Student: The target is a TM2 domain-containing protein from Eubacteriales, possibly just one domain of it: MYNPPRYQPQAGIDPPPGYSQKSRVAAGVFGILLGAYGIHSFYLGNTSRGLMQLLISFLTCGFGAIAMQIWGIVDGIKLLDGRINTDANGVFLKD

The starting binder is: SRIRRRAIRLVIEIEEGFARDLLRRARRFKSPEKRRRAEEAYEELLRAARRLRRELEREEEEGDEEGIIEELIELGAARQGLLFAVA

Co-folded model of the target and the binder:
């Protein structure tokens, strides 16, 4: 009798043939270096999140950029640890 | 983890290389006062990078990622200080 998995793995799919997987290391580095601009979110394809991060930085006249940079560092660490493991299309990141 | 350690070392190398390029340009085109400030800011960035490398070794042994985050913020602040010094 097949027992479906009880664990909740990170939601995601394997890359279809020909799909260019996003790099976990590149996304993490972008979050750490350029978090205030949301570059890691844009790299992963999450345009809405990237725009929010950029707009918060711009509209708060720079004060929010500090918060977005710290947010980007935290996101970068999550990406590098595997806590965030998919791109915006739900495709797994490569190591 | 191995992936995190590799990525953070890459960040350190990028920041150090960027800082070296900025200092090299400042030595060629900036007044003696700006050159001195740029050299001081560069040394501060190198000290921050060294602290982050030591914290990375400590994190590997103890698993304390909070210290890594603090040092990453300080390294970014040092980069901003160098940018202001060469502006």
């Amino acid at each position: 009798m097949y027992n479906p998995p009880r664990y909740q793995p990170q939601a995601g799919i394997d890359p279809p043939p020909g799909y260019s997987q996003k790099s976990r290391v590149a996304a993490g580095v972008f979050g750490i270096l350029l978090g205030a601009y949301g570059i890691h979110s844009f790299y992963l394809g999450n345009t809405s999140r990237g725009l929010m991060q950029l707009l918060i930085s711009f509209l708060t006249c720079g004060f929010g950029a500090i918060a977005m940079q710290i947010w980007g560092i935290v996101d970068g660490i999550k990406l590098l640890d595997g806590r965030i493991n998919t791109d915006a299309n739900g495709v797994f990141l490569k190591d | 983890s191995r992936i995190r350690r590799r990525a953070i070392r890459l960040v350190i190398e990028i920041e150090e290389g960027f800082a070296r390029d900025l200092l090299r340009r400042a030595r060629r085109f900036k007044s003696p006062e700006k050159r001195r400030r740029a050299e001081e800011a560069y040394e501060e960035l190198l000290r921050a990078a060294r602290r982050l490398r030591r914290e990375l070794e400590r994190e590997e042994e103890e698993g304390d990622e909070e210290g890594i985050i603090e040092e990453l913020i300080e390294l970014g602040a040092a980069r901003q200080g160098l940018l202001f010094a060469v502006a």

Tutor: All the structures and binding effects we discuss come from a prediction model, not from laboratory measurement.

Student: Val11, in the binder's first helix, rests against the target's Val29, Ile32 and Leu33. Would serine in its place tighten or loosen the grip?

Tutor: Neither, likely: predicted binding is about the same, so the starting design remains our baseline. Serine keeps only the Leu33 contact. It is smaller and more polar than valine, so the other two contacts appear dispensable here.

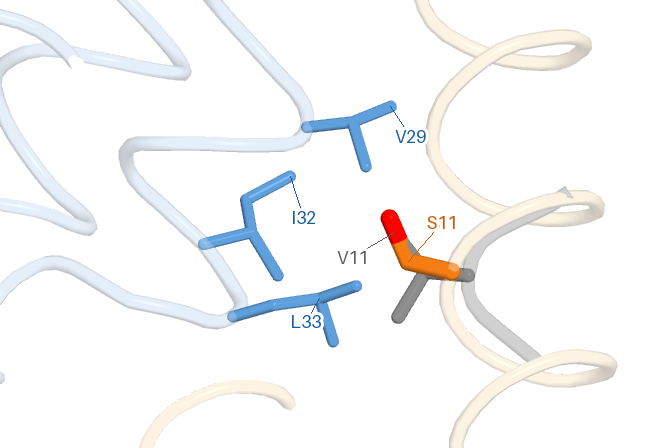
Serine in place of Val11, with the old side chain gray, the new one orange, and target residues Val29, Ile32 and Leu33 blue. These views use one predicted model apiece and draw its polar contacts as dashes; the description keeps to bonds found in a majority of the models.

Student: Ala7, in the same helix, touches the target's Leu80. How does tryptophan there look for binding?

Tutor: Very poor. Predicted binding deteriorates sharply, and the model finds no convincing placement for the binder. Alanine probably occupies a space too tight for a bulky double ring.

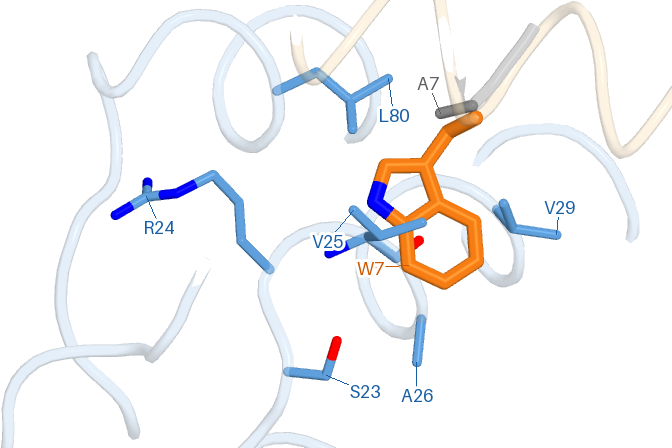
Tryptophan in place of Ala7, overlaid on the baseline pose, with target residues including Val25, Val29 and Leu80.

Student: Val86, in the binder's third helix, has no consistent target contact. Does a mutant with alanine there bind more tightly than the baseline?

Tutor: No, about as tightly, by the prediction. Alanine makes no contact either, so the trimmed side chain probably contributes little. We keep valine.

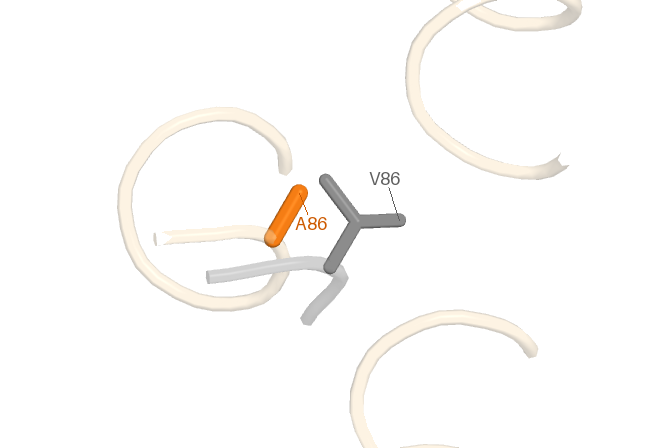
Alanine in place of Val86, with no target residue close enough to show.

Student: The binder's Ile73, also in the third helix, meets the target's Ile70. Would methionine in its place tighten or loosen the grip?

Tutor: Loosen it, the model says, and the pose becomes uncertain. Both residues are hydrophobic, but methionine is longer and more flexible, and it may not settle in these particular surroundings.

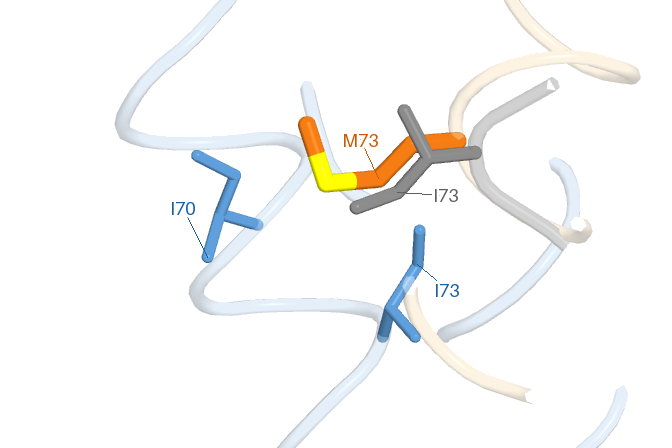
Methionine in place of the binder's Ile73, beside the target's Ile70 and Ile73.

Student: The binder's Ile68, in that same helix, has no steady hold on the target. How does leucine there look?

Tutor: Promising: predicted binding improves, and this mutant becomes the baseline. Leucine has no steady target contact either, so the gain seems indirect. It generally suits helices better than isoleucine, which branches close to the backbone, and might stabilize the binder's shape.

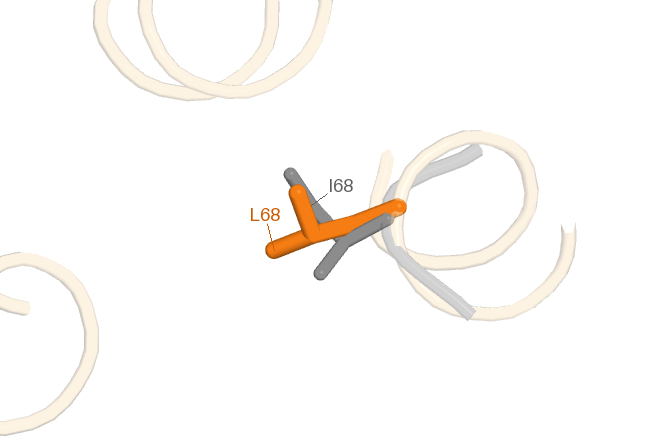
Leucine in place of Ile68, with no target residue within range.

Student: Ser1, in the loop at the binder's start, makes no lasting target contact. Does the mutant with aspartate there bind more tightly?

Tutor: No, it is predicted to bind far less tightly, with no reliable pose. Repulsion from the target's nearby Asp81 could contribute, but there is no lost contact to explain the drop.

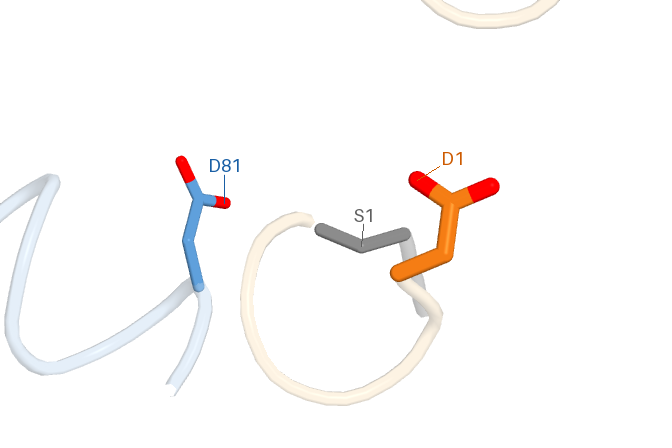
Aspartate in place of Ser1, near the target's Asp81.

Student: Glu15, in the binder's first helix, lies against the target's Leu33. Would tryptophan in its place tighten or loosen the grip?

Tutor: Loosen it greatly, according to the model, which can no longer position the binder with confidence. A hydrophobic ring seems a natural partner for leucine, but glutamate's shape or charge may matter more.

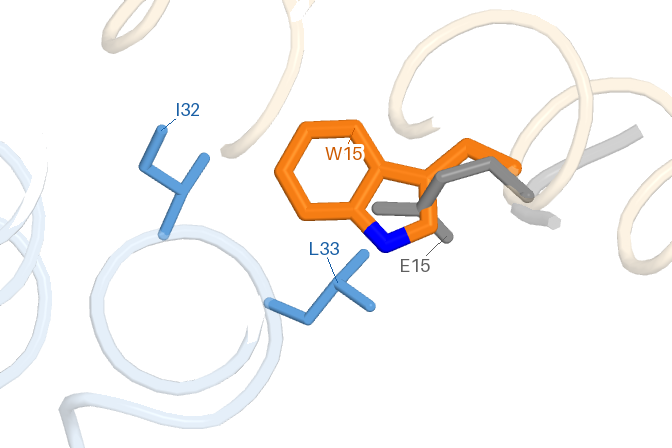
Tryptophan in place of Glu15, with the target's Ile32 and Leu33.

Student: The binder's Arg4, in the first helix, leans on the target's Leu80 and forms a salt bridge with its Asp81. How does serine there look?

Tutor: Very poor; computed binding falls steeply, and no dependable pose emerges. Arginine offers a long carbon stem to the leucine and a positive tip to the aspartate. Short, neutral serine presumably does neither job.

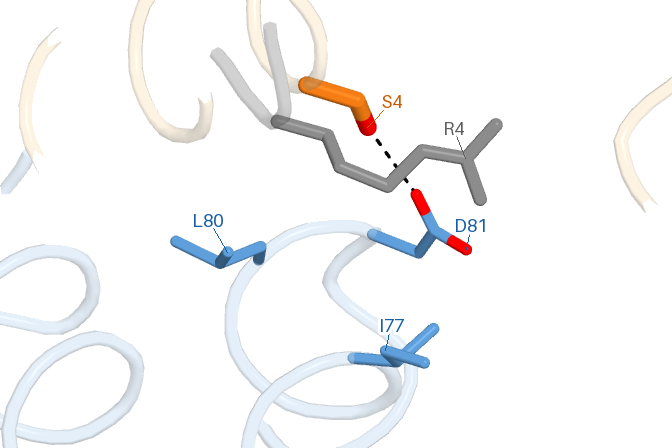
Serine in place of Arg4, facing the target's Ile77, Leu80 and Asp81.

Student: Arg79, in the binder's third helix, hydrogen-bonds to the backbone of the target's Leu33. Does the mutant with glutamate there bind more tightly?

Tutor: No, much less tightly in the prediction, and its placement is unresolved. Arginine can donate a hydrogen bond to a backbone oxygen, while charged glutamate cannot. Losing that anchor, along with reversing the charge, is the likely cause.

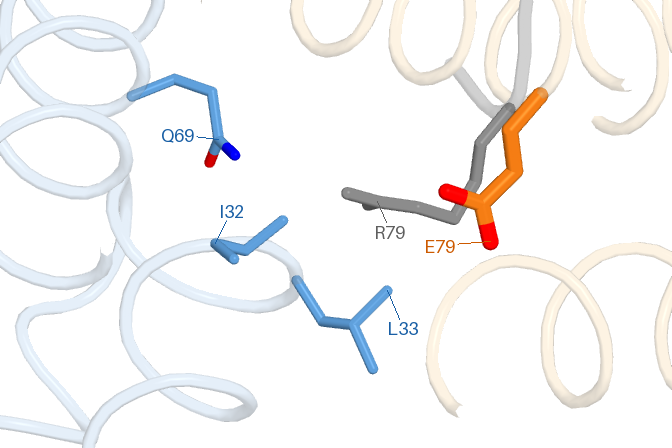
Glutamate in place of Arg79, near the target's Ile32, Leu33 and Gln69.

Student: Ile12, in the binder's first helix, has no regular contact with the target. Would valine in its place tighten or loosen the grip?

Tutor: Neither, the model suggests, so isoleucine stays. Valine also remains clear of the target, and it probably preserves enough of the same branched, hydrophobic character.

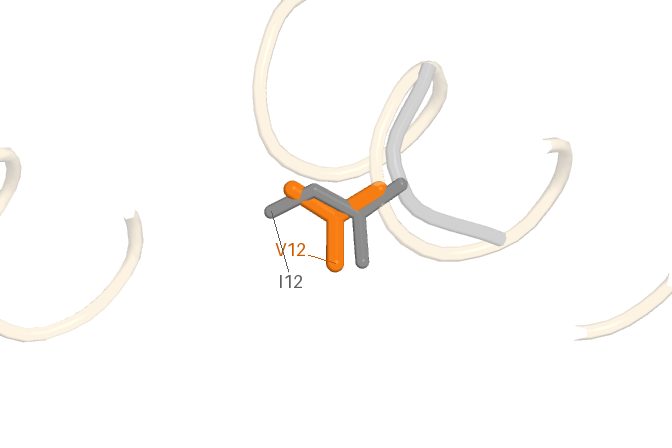
Valine in place of Ile12, with no target residue near enough to draw.

Student: The binder's Ile14, further along that helix, presses on the target's Leu33. How does glutamate there look?

Tutor: Poor; predicted binding deteriorates. Glutamate only grazes Leu33. The mutation likely trades a good hydrophobic contact for a charge that prefers to stay in water.

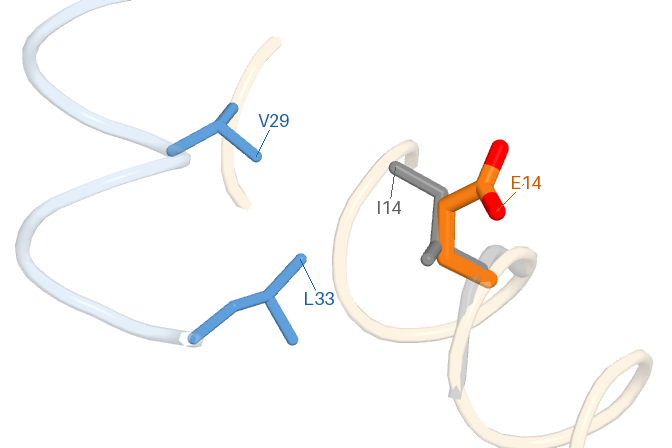
Glutamate in place of Ile14, beside the target's Val29 and Leu33.

Student: Leu72, in the binder's third helix, sits against the target's Ile32 and Ile73. Does the mutant with threonine there bind more tightly?

Tutor: No, far less tightly, as modelled, and without a trustworthy pose. Threonine is shorter, partly polar and less comfortable in a helix, so it probably cannot span those two hydrophobic residues.

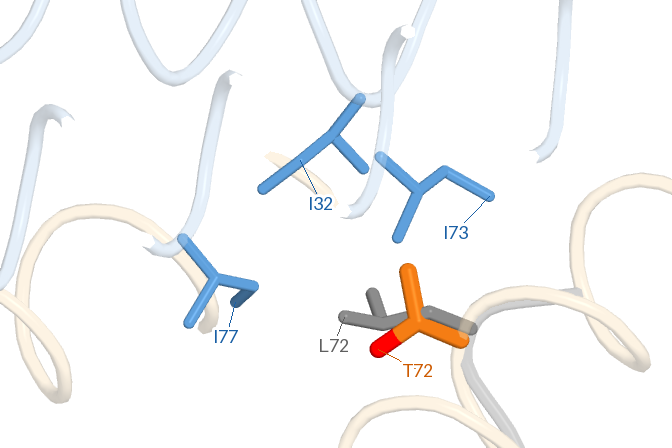
Threonine in place of Leu72, with the target's Ile32, Ile73 and Ile77.

Student: Back to the binder's Glu15 and its contact with the target's Leu33. Would methionine there tighten or loosen the grip?

Tutor: Loosen it severely, by the prediction, again leaving the pose in doubt. Methionine is much slimmer than tryptophan, so bulk alone is an unlikely explanation. Both remove the negative charge.

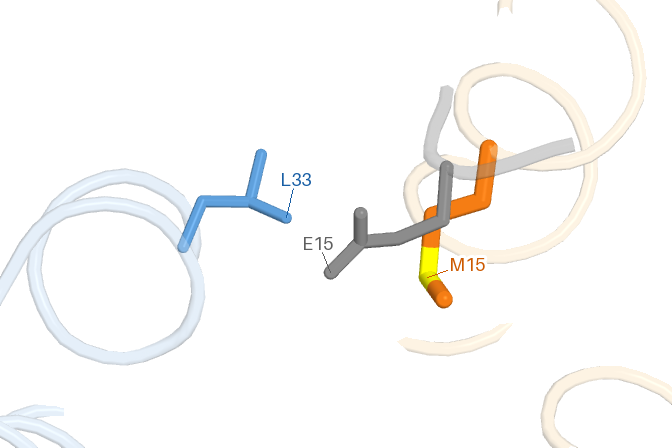
Methionine in place of Glu15, overlaid on the baseline pose, beside the target's Leu33.

Student: How does threonine look in place of the binder's Ser1, which has no steady partner on the target?

Tutor: Poor; predicted binding weakens, though less than with aspartate. Threonine gains no steady contact. Since it is neutral, charge cannot be the whole story here, and the contacts leave the preference for serine unexplained.

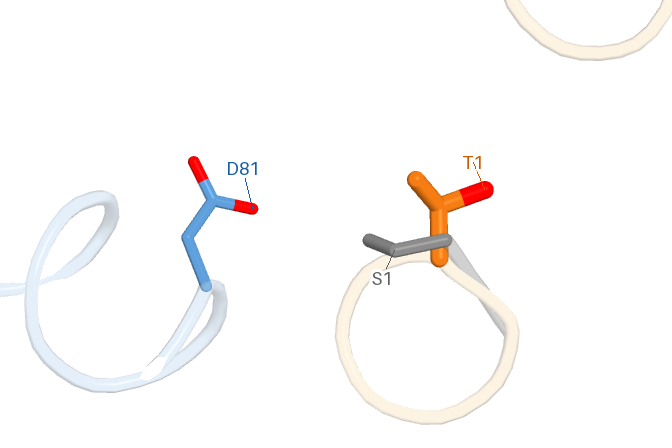
Threonine in place of Ser1, near the target's Asp81.

Student: Does a mutant with leucine in place of the binder's Ala7, which touches the target's Leu80, bind more tightly?

Tutor: No, it is expected to bind far less tightly, and the model cannot seat it reliably. Taken with tryptophan, this suggests the helix lies too close to the target here for a larger side chain, even a hydrophobic one.

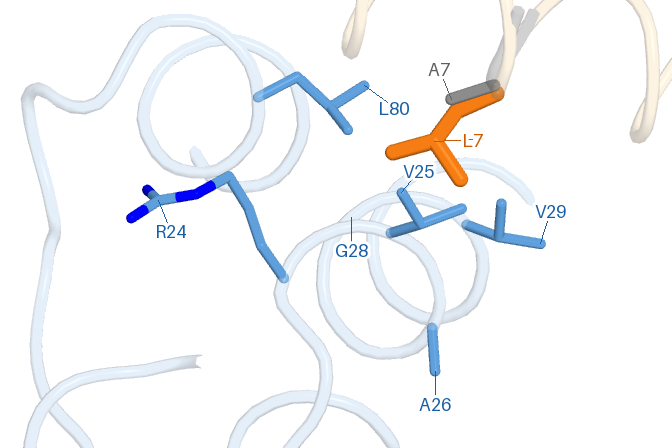
Leucine in place of Ala7, overlaid on the baseline pose, with target residues including Val25, Val29 and Leu80.

Student: Would lysine in place of the binder's Glu15, against the target's Leu33, tighten or loosen the grip?

Tutor: Loosen it drastically in the prediction, with no settled pose. Aromatic, flexible hydrophobic and positive replacements all fare badly. Glutamate's negative charge may help organize the binder itself, but the Leu33 contact doesn't explain such selectivity.

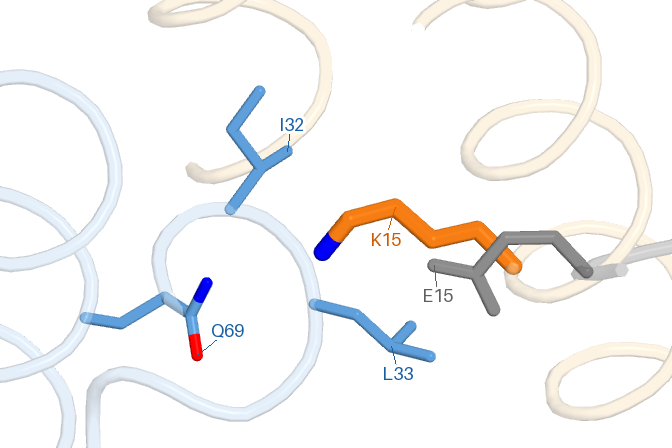
Lysine in place of Glu15, with the target's Ile32, Leu33 and Gln69.

Student: Gly76, in the binder's third helix, has no stable contact with the target. How does tryptophan there look?

Tutor: Very promising: predicted binding improves greatly, and this mutant, which retains Leu68, is the new baseline. Tryptophan lies against the target's Ile66 and Gln69 and hydrogen-bonds to that glutamine. The binder's Glu65 also picks up a contact with the target's Ile77. The ring probably fills space that glycine leaves empty, and replacing glycine may stiffen the helix too.

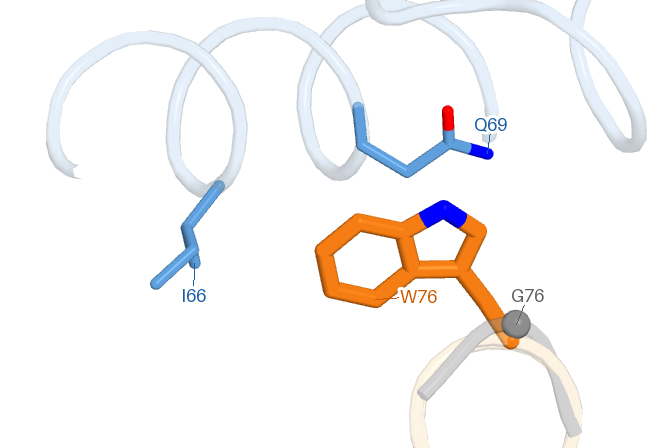
Tryptophan in place of Gly76, with the target's Ile66 and Gln69.

Student: On this baseline, the binder's Ile73 still meets the target's Ile70. Does the mutant with methionine there bind more tightly?

Tutor: Yes, more tightly, the model predicts, so it becomes the baseline. Methionine reaches the target's Gln69, Ile70 and Ile73. The target's Ile77 gains a contact with the binder's Ile69 and loses one with its Leu72. The same mutation was unfavorable before Leu68 and Trp76 were present. Neighboring Trp76 may steady the helix so that methionine's reach becomes useful, though its role isn't separated from Leu68's.

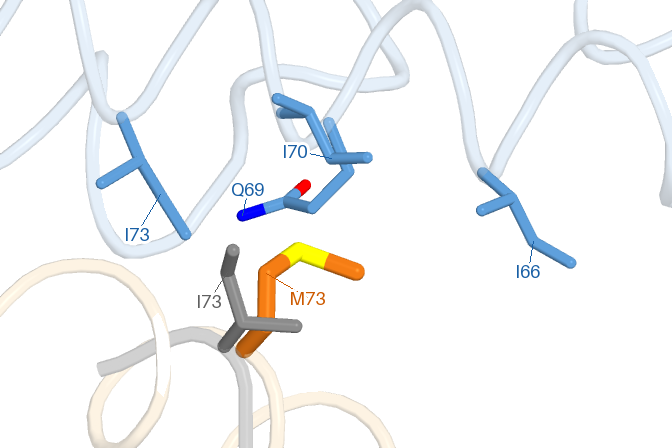
Methionine in place of the binder's Ile73, with the target's Ile66, Gln69, Ile70 and Ile73.

Student: Ile3, in the binder's first helix, just brushes the target's Val25, Leu80 and Asp95. Would leucine in its place tighten or loosen the grip?

Tutor: Neither, likely; computed binding is about the same, and isoleucine stays. Leucine settles against the target's Arg24 and Val25, apparently exchanging one set of peripheral contacts for another of similar value.

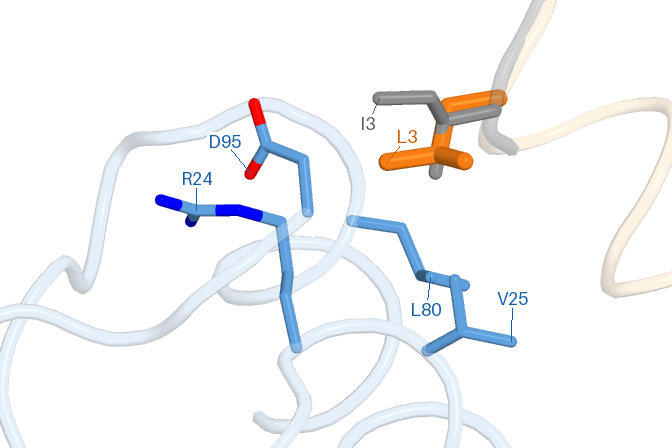
Leucine in place of Ile3, among the target's Arg24, Val25, Leu80 and Asp95.

Student: Which design comes out best overall?

Tutor: The one with leucine in place of Ile68, tryptophan in place of Gly76 and methionine in place of Ile73. Its predicted binding is far better than the starting design's, and its interface is modelled with confidence.

Its sequence is: SRIRRRAIRLVIEIEEGFARDLLRRARRFKSPEKRRRAEEAYEELLRAARRLRRELEREEEEGDEEGLIEELMELWAARQGLLFAVA

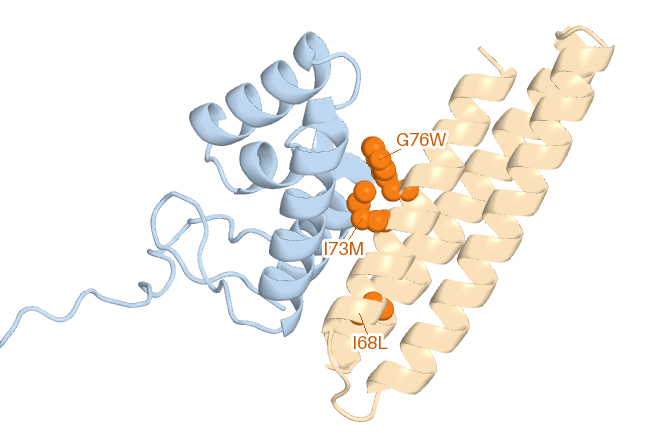
The final complex, with the target pale blue, the binder pale orange, and the side chains that differ from the start as orange spheres.

Student: So what does this target want from a binder?

Tutor: The predictions favor covering its largely hydrophobic helical surface with two helices, secured by a few polar anchors.

In the binder's first helix, they favor arginine at 4 for the target's Leu80 and Asp81, a small residue at 7, and a hydrophobic one at 14 against the target's Leu33. Glutamate at 15 and serine at 1 are preferred, for unclear reasons.

In the third helix, they favor leucine at 72 against the target's Ile32 and Ile73, and tryptophan at 76 for its Ile66 and Gln69. Arginine at 79 supplies a hydrogen bond to the target's Leu33 backbone. Leucine at 68 seems to help indirectly, and methionine at 73 is favored with Leu68 and Trp76 in place. Binder positions 3, 11, 12 and 86 tolerate the modest changes tried.

The predictions argue against bulk at binder position 7, negative charge at 14 or 79, short polar residues at 4 or 72, and replacing Ser1 or Glu15.